# Editing a nanobody against ComFB

The target is the competence protein ComFB from Spirochaetota, possibly one domain of it: MSIKDSYDFQNLVNETERLVLEHLEKELQKDYAKDFCKCQECVLDMAAYALNSLKPVYRVSLLGKLYAHNLDDTEYGEEVSSAVRKAVLKIAENPSHD

The starting binder is a nanobody: QVQLQESGGGLVQAGGSLRLSCAASGSITELRFMGWYRQAPGKQRELVAHSNSYGDTKYADSVKGRFTISRDNAKNTVYLQMNSLKPEDTAVYYCNAIELDEDGEVYQYWGQGTQVTVSS

In silico complex, binder last:
């Protein structure tokens, strides 16, 4: 019997993932990325590449989630933006299809 | 801070060939992509070809088999060999470069364009 049979893990969320996906959406709309591949696999690779360069932020309490919601207004938001830009270029140079 | 200079455009008869060159100069950190776009009168600018710093290439379907992009990283220069030219290839051809600086900022640069005219 696994721990997932006894407990609900749907609220165990990495808030860095939310920030990365928000920043990635905006970044892919920029003119320089207009002709880059945006298939499912490439976009997931971009997100994964960015996430692997950033510290995760897991929160489950209401107060912790409110704190994590405001991270984008800090120096951490700049780290996320930089990681996303690097990921977009890295994957566009070496797309993985399959 | 990065300037792109195109050369090699002109007038050519259908079936002919041209070779475009674009040299990047200035304060260059890392050019991740260099390539070519074109814009015909009354149409939107479209990608023709681009090359990453490793020599991987992509082409528009309309030019595959006729155009070849190549890149000399030591000279920060990209070339477009255009063979079997057709009147529909008539356009202003623009050099494009995408730079990533040491702070993780992305910059896009454009040349001023070179006219290619293919007569029937």
């Amino acid at each position: 019997m696994s721990i997932k049979d006894s407990y609900d893990f749907q609220n165990l969320v990495n808030e860095t993932e939310r920030l990365v996906l928000e920043h990635l959406e905006k970044e892919l709309q920029k003119d320089y990325a207009k002709d880059f591949c945006k298939c499912q696999e490439c976009v997931l690779d971009m997100a994964a590449y960015a996430l692997n360069s950033l510290k995760p932020v897991y929160r489950v309490s209401l107060l912790g989630k409110l704190y994590a919601h405001n991270l984008d207004d800090t120096e951490y938001g700049e780290e996320v933006s930089s990681a996303v830009r690097k990921a977009v270029l890295k994957i566009a140079e070496n797309p993985s299809h399959d | 801070q990065v300037q792109l200079q195109e050369s090699g455009g002109g007038l050519v008869q259908a079936g002919g060939s041209l070779r475009l060159s674009c040299a990047a100069s200035g304060s260059i950190t890392e050019l991740r992509f260099m390539g070519w776009y074109r814009q015909a009168p009354g149409k939107q600018r479209e990608l023709v070809a681009h090359s990453n710093s490793y020599g991987d290439t992509k082409y528009a379907d309309s030019v595959k088999g006729r155009f070849t992009i190549s890149r000399d990283n030591a000279k920060n220069t990209v070339y477009l060999q255009m063979n079997s030219l057709k009147p529909e290839d008539t356009a202003v051809y623009y050099c494009n470069a995408i730079e990533l600086d040491e702070d993780g900022e992305v910059y896009q640069y454009w040349g001023q364009g070179t006219q290619v005219t293919v007569s029937s």

The site on ComFB combines a helical stretch from Ser82 to Glu93 with Asp31, Tyr32, Lys34 and the loop residues Asp35 and Phe36. Both chains are numbered sequentially, without an antibody scheme. Edited residues always belong to the binder, and the partners they touch to the target.

All structures and effects come from comparing computed models, not from measurements. Each design is judged against the reference, the best so far, initially the starting nanobody.

## 1. Positions 32 and 50

This design puts tryptophan in place of Arg32, which lies against Leu89 and forms a salt bridge with Glu93, and phenylalanine in place of His50, which has no steady partner. Predicted binding is much weaker. No reliable binding geometry emerges, so the lost salt bridge is only a possible cause.

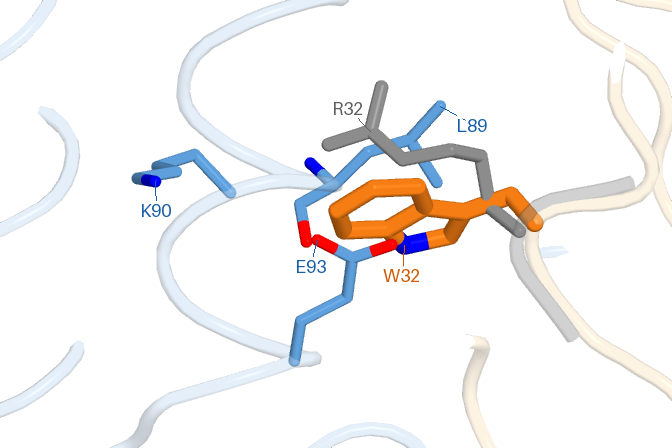
Tryptophan in place of Arg32, overlaid on the reference pose near Leu89, Lys90 and Glu93, with old side chain gray, new orange and target blue. These views use one predicted model apiece and draw its polar contacts as dashes; a bond that most other predictions lack is treated as absent in the text.

## 2. Positions 33 and 54

Leucine goes in place of Phe33, which contacts Phe36, Leu89, Ala92 and Glu93, and phenylalanine in place of Tyr54, which grazes Glu93. The pair is predicted to diminish binding. Docking is uncertain, but leucine may fill the hydrophobic patch less well than a ring.

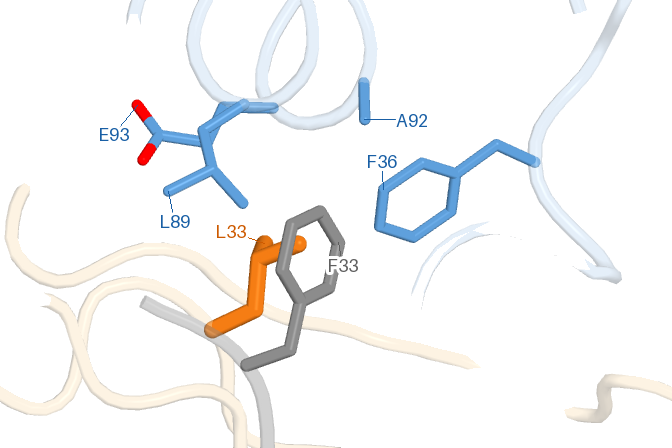
Leucine in place of Phe33, with target Phe36, Leu89, Ala92 and Glu93.

## 3. Positions 50 and 53

In CDR2, phenylalanine in place of the unengaged His50 accompanies arginine in place of Ser53, which hardly reaches Glu93. This design is expected to be a stronger binder and becomes the reference. Phe50 finds no steady partner, while Arg53 forms a salt bridge with Glu93. That charge pairing plausibly helps, though neither edit is tested alone.

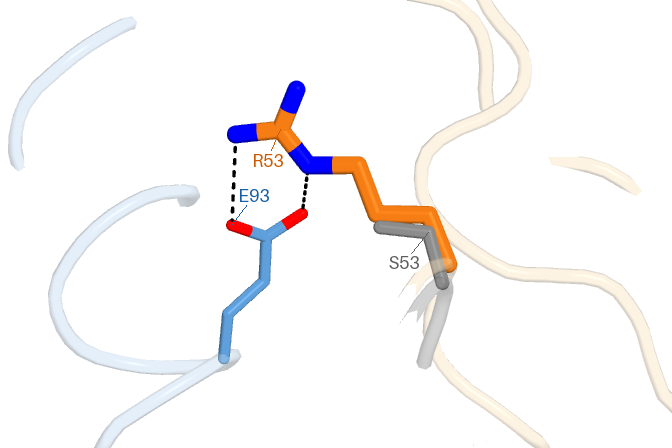
Arginine in place of Ser53, with target Glu93.

## 4. Positions 54, 104 and 105

Isoleucine goes in place of Tyr54, which brushes Glu93 and Asn94, serine in place of Gly104, and tryptophan in place of Glu105. Gly104 hydrogen-bonds to Arg85 through its backbone; Glu105 pairs with Arg85 near the like-charged Glu78. The edits are predicted to destabilize the complex. Ser104 keeps the backbone bond and touches Lys86, but Ile54 disengages and Trp105 merely rests on Arg85, perhaps a poor substitute for a polar partner.

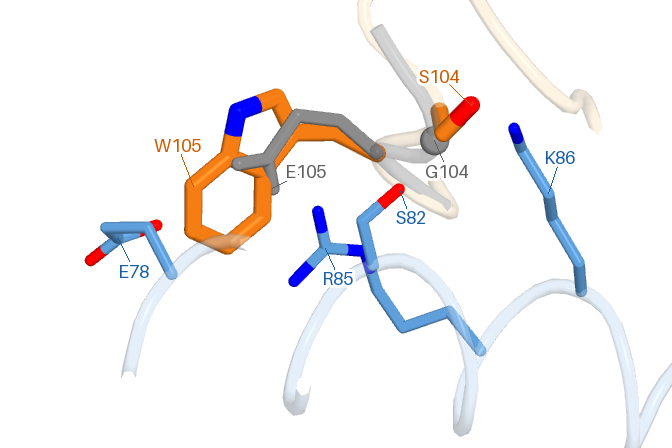
Serine in place of Gly104 and tryptophan in place of Glu105, with target Glu78, Ser82, Arg85 and Lys86.

## 5. Positions 32 and 105

Isoleucine in place of Arg32 and asparagine in place of Glu105 remove salt bridges to Glu93 and Arg85, respectively. The combination is predicted to be neutral, and the reference stays. Ile32 leans on Glu93, Asn105 hydrogen-bonds to Arg85, and like-charge encounters with Glu78 and Lys34 disappear. These gains may offset the lost bridges.

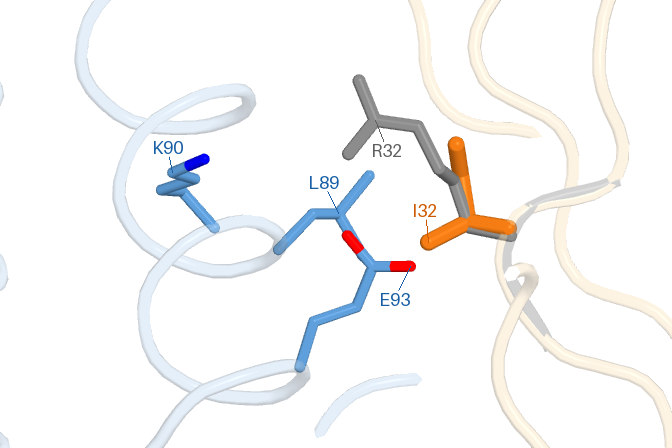
Isoleucine in place of Arg32, with target Leu89, Lys90 and Glu93.

## 6. Positions 100, 103 and 106

CDR3 receives phenylalanine in place of Leu100, proline in place of Asp103, and leucine in place of Val106. Leu100 touches Leu89, Asp103 skims Ser82 and Arg85, and Val106 sits against Tyr32, Arg85 and Leu89. This design is expected to be a far weaker binder. Its placement is unresolved; added bulk or a proline-constrained loop could spoil the fit.

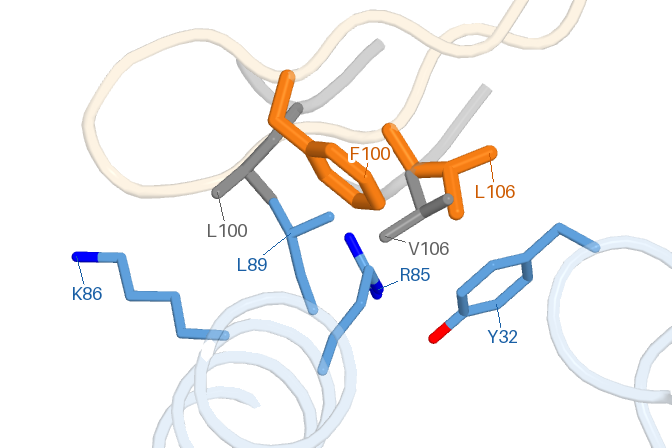
Leucine in place of Val106 and phenylalanine in place of Leu100, with target Tyr32, Arg85, Lys86 and Leu89.

## 7. Positions 103 and 108

Tyrosine goes in place of the lightly engaged Asp103, and tryptophan in place of Gln108, which hydrogen-bonds to Asp31 and lies against Tyr32. The edits are predicted to be strongly deleterious. The model yields no trustworthy arrangement, but a rigid indole may be unable to reproduce glutamine's bond.

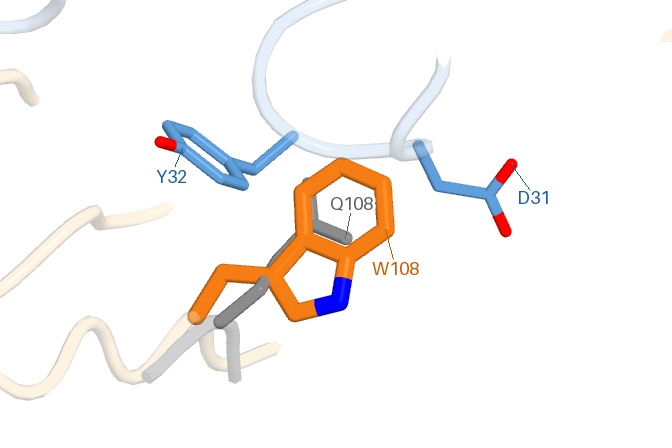
Tryptophan in place of Gln108, with target Asp31 and Tyr32.

## 8. Positions 56 and 100

Here tyrosine stands in place of Asp56, which grazes Glu93, and valine in place of Leu100, a partner of Leu89. Predicted binding is far weaker. Tyr56 reaches the target's Pro95 and Asp98, and Val100 still touches Leu89, so the contacts do not explain the drop.

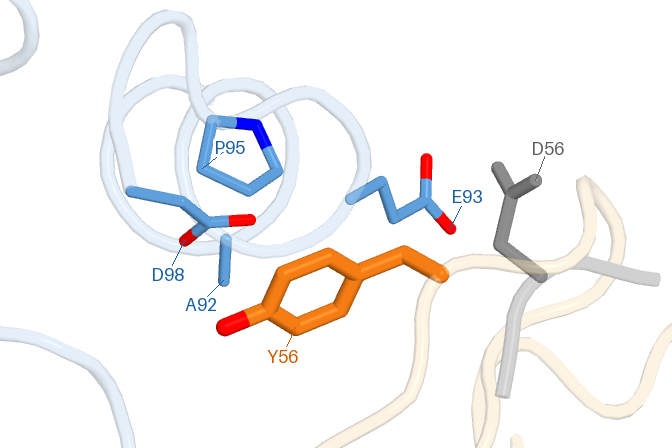
Tyrosine in place of Asp56, with target Ala92, Glu93, Pro95 and Asp98.

## 9. Positions 100, 104 and 106

The edits are tyrosine in place of Leu100, tryptophan in place of Gly104, and isoleucine in place of Val106, residues that together cover Tyr32, Arg85 and Leu89. They are predicted to diminish binding. The old contacts persist, Tyr100 hydrogen-bonds to Glu93, and Trp104 spreads over Lys86, Leu89 and Lys90. However, the binder's Arg53 loses its salt bridge, suggesting that new contacts can displace more useful ones.

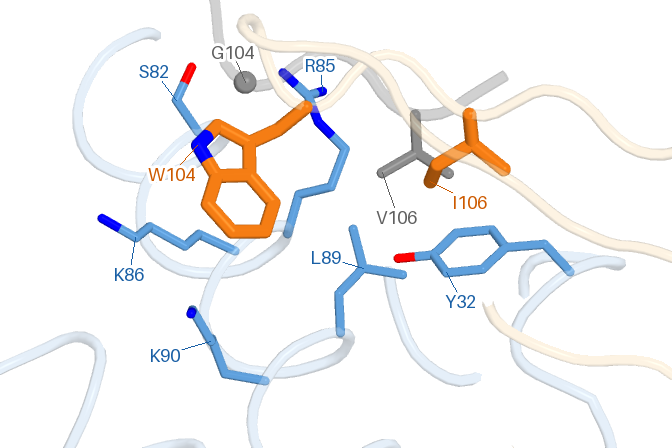
Isoleucine in place of Val106 and tryptophan in place of Gly104, with target Tyr32, Ser82, Arg85, Lys86, Leu89 and Lys90.

## 10. Positions 58 and 108

Asparagine goes in place of Lys58, which hydrogen-bonds to the Asp35 backbone, and glycine in place of Gln108, the partner of Asp31 and Tyr32. This is predicted to destabilize the complex greatly. No dependable pose results; the shorter residues probably cannot reach those partners.

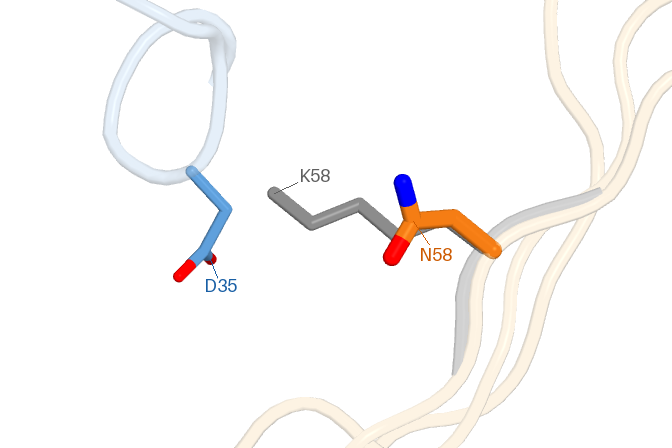
Asparagine in place of Lys58, overlaid on the reference pose near target Asp35.

## 11. Positions 52 and 56

Aspartate goes in place of Asn52, which touches Glu93 and hydrogen-bonds to its backbone, and glycine in place of Asp56, which only brushes it. The pair is predicted to boost binding and is carried into the reference. Asp52 loses the hydrogen bond and Gly56 has no steady partner, but the binder's Phe50 now meets Phe36 and its Tyr54 settles against Glu93. Glycine may let CDR2 seat more closely.

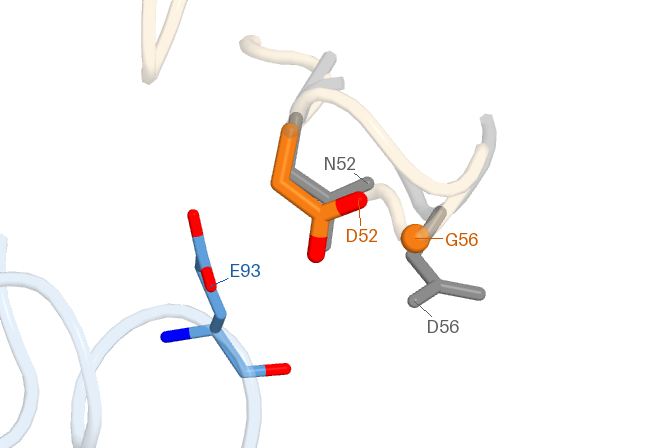
Aspartate in place of Asn52 and glycine in place of Asp56, with target Glu93.

## 12. Positions 53, 100 and 105

This design has lysine in place of Arg53, alanine in place of Leu100, and leucine in place of Glu105. The originals bridge to Glu93, touch Lys86 and Leu89, and bridge to Arg85, respectively. Predicted binding is much weaker. The geometry is uncertain, though reduced hydrophobic cover and the loss of a polar partner for Arg85 could both contribute.

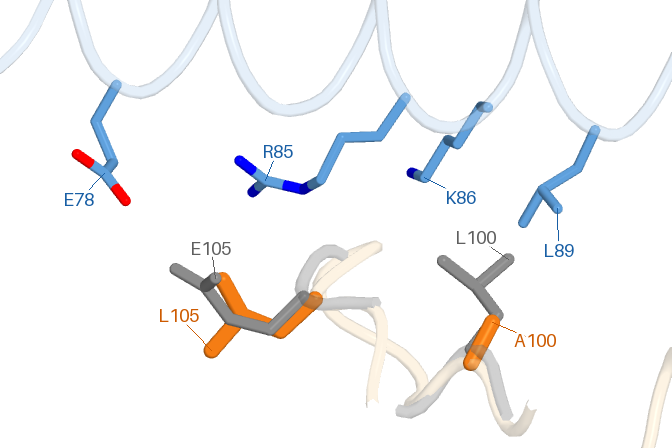
Leucine in place of Glu105 and alanine in place of Leu100, with target Glu78, Arg85, Lys86 and Leu89.

## 13. Positions 52 and 98

Arginine goes in place of Asp52, beside Glu93, and valine in place of Ile98, which contacts Tyr32 and Phe36. The result is expected to be a much weaker binder. Arg52 bonds to the target's Ala92 backbone and Asp98, but the binder's Arg53 loses Glu93 and its Val98 no longer reaches Phe36. Neighboring arginines may compete, and valine may be too short.

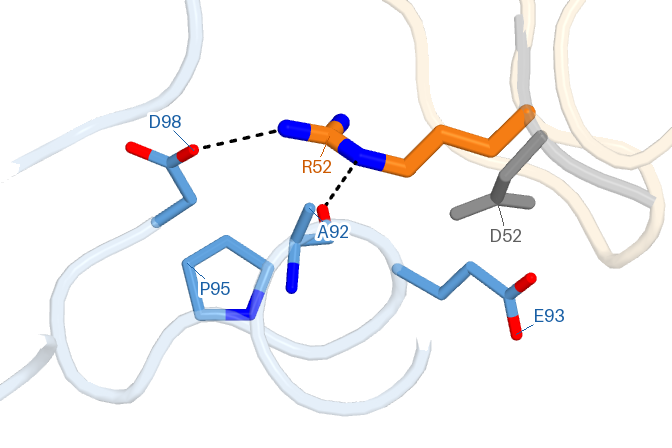
Arginine in place of Asp52, with target Ala92, Glu93, Pro95 and Asp98.

## 14. Positions 32, 52 and 104

Tryptophan goes in place of Arg32, asparagine in place of Asp52, and aspartate in place of Gly104. Arg32 touches Leu89 and bridges to Glu93, Asp52 adjoins Glu93, and Gly104 bonds to Arg85. The trio is predicted to be beneficial and becomes the reference.

Trp32 covers Leu89, Lys90 and Glu93, Asn52 regains its bond to the Glu93 backbone, and Asp104 adds Ser82 while keeping Arg85. Tryptophan also appears in design 1, so context seems to matter: Arg53 now supplies Glu93 with a positive partner, perhaps freeing position 32 for packing.

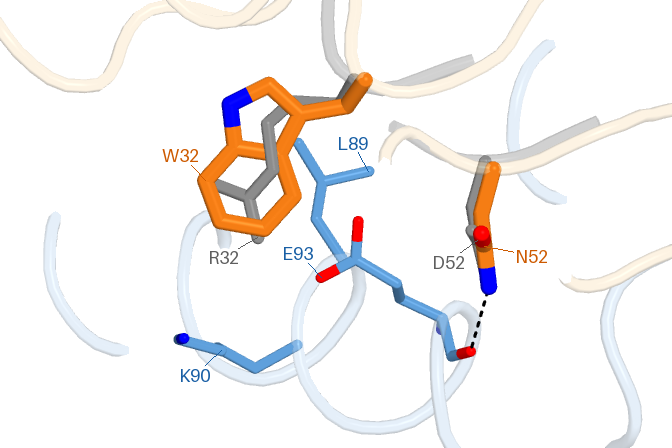
Tryptophan in place of Arg32 and asparagine in place of Asp52, with target Leu89, Lys90 and Glu93.

## 15. Positions 32, 33 and 53

Asparagine goes in place of both Trp32 and Arg53, and leucine in place of Phe33. The rings cover Phe36, Leu89, Lys90, Ala92 and Glu93, while Arg53 bridges to Glu93. These edits are predicted to diminish binding sharply. Asn32 hydrogen-bonds to Glu93, but Leu33 loses Ala92, Asn53 disengages, and the binder's Val106 leaves Leu89. Smaller side chains probably leave this helix poorly covered.

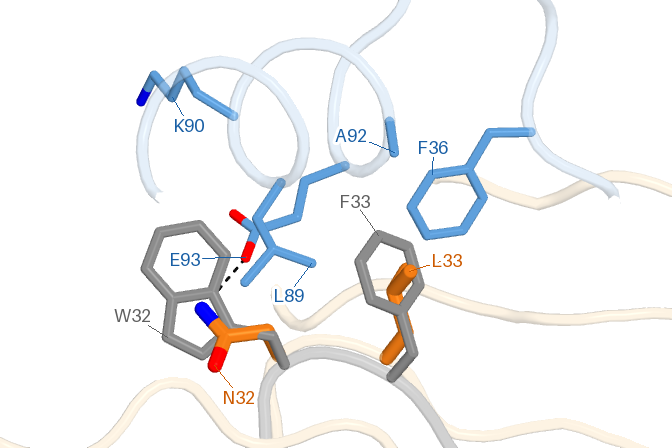
Leucine in place of Phe33 and asparagine in place of Trp32, with target Phe36, Leu89, Lys90, Ala92 and Glu93.

## 16. Positions 53, 54 and 105

The edits are asparagine in place of Arg53 and histidine in place of Tyr54, both partners of Glu93, and alanine in place of Glu105, which pairs with Arg85. They are predicted to be highly deleterious. No convincing complex forms in the model, possibly because two salt bridges vanish with little compensation.

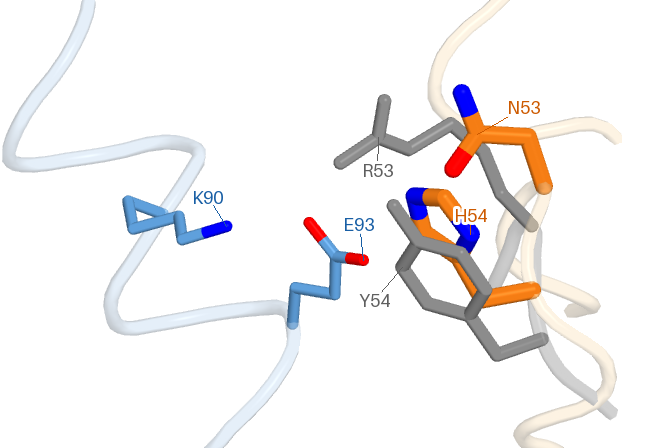
Asparagine in place of Arg53 and histidine in place of Tyr54, with target Lys90 and Glu93.

## What the predictions favor

Design 14 is the best overall, carrying Trp32, Phe50, Arg53, Gly56 and Asp104. Its predicted binding is far stronger than the start's, with a moderately confident interface.

Its sequence is: QVQLQESGGGLVQAGGSLRLSCAASGSITELWFMGWYRQAPGKQRELVAFSNRYGGTKYADSVKGRFTISRDNAKNTVYLQMNSLKPEDTAVYYCNAIELDEDDEVYQYWGQGTQVTVSS

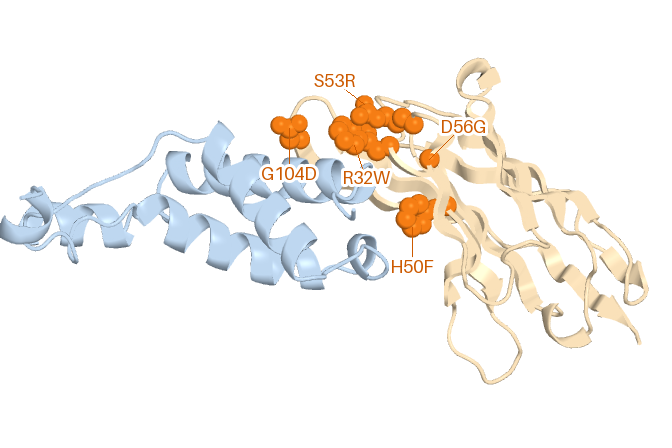
The final complex, with target pale blue, binder pale orange and side chains differing from the start as orange spheres.

Because edits always come in groups, single-position preferences are inferences. The predictions favor covering the target's Tyr32, Phe36 and Leu89 with the binder's aromatic Trp32 and Phe33 and aliphatic Ile98, Leu100 and Val106. They also favor surrounding target Glu93 with a positive Arg53, a hydrogen-bonding Asn52 and an aromatic Tyr54, with glycine nearby at 56.

At the edges, target Arg85 suits a backbone bond from binder position 104 and a polar side chain at 105. The binder's Gln108 holds Asp31, while its Tyr37, Leu47 and Lys58 hold Asp35.

The models argue against shrinking binder positions 33, 98 or 100, adding bulk at 100 and 106 together, replacing Gln108, or gaining peripheral contacts at the cost of the bridge between Arg53 and the target's Glu93.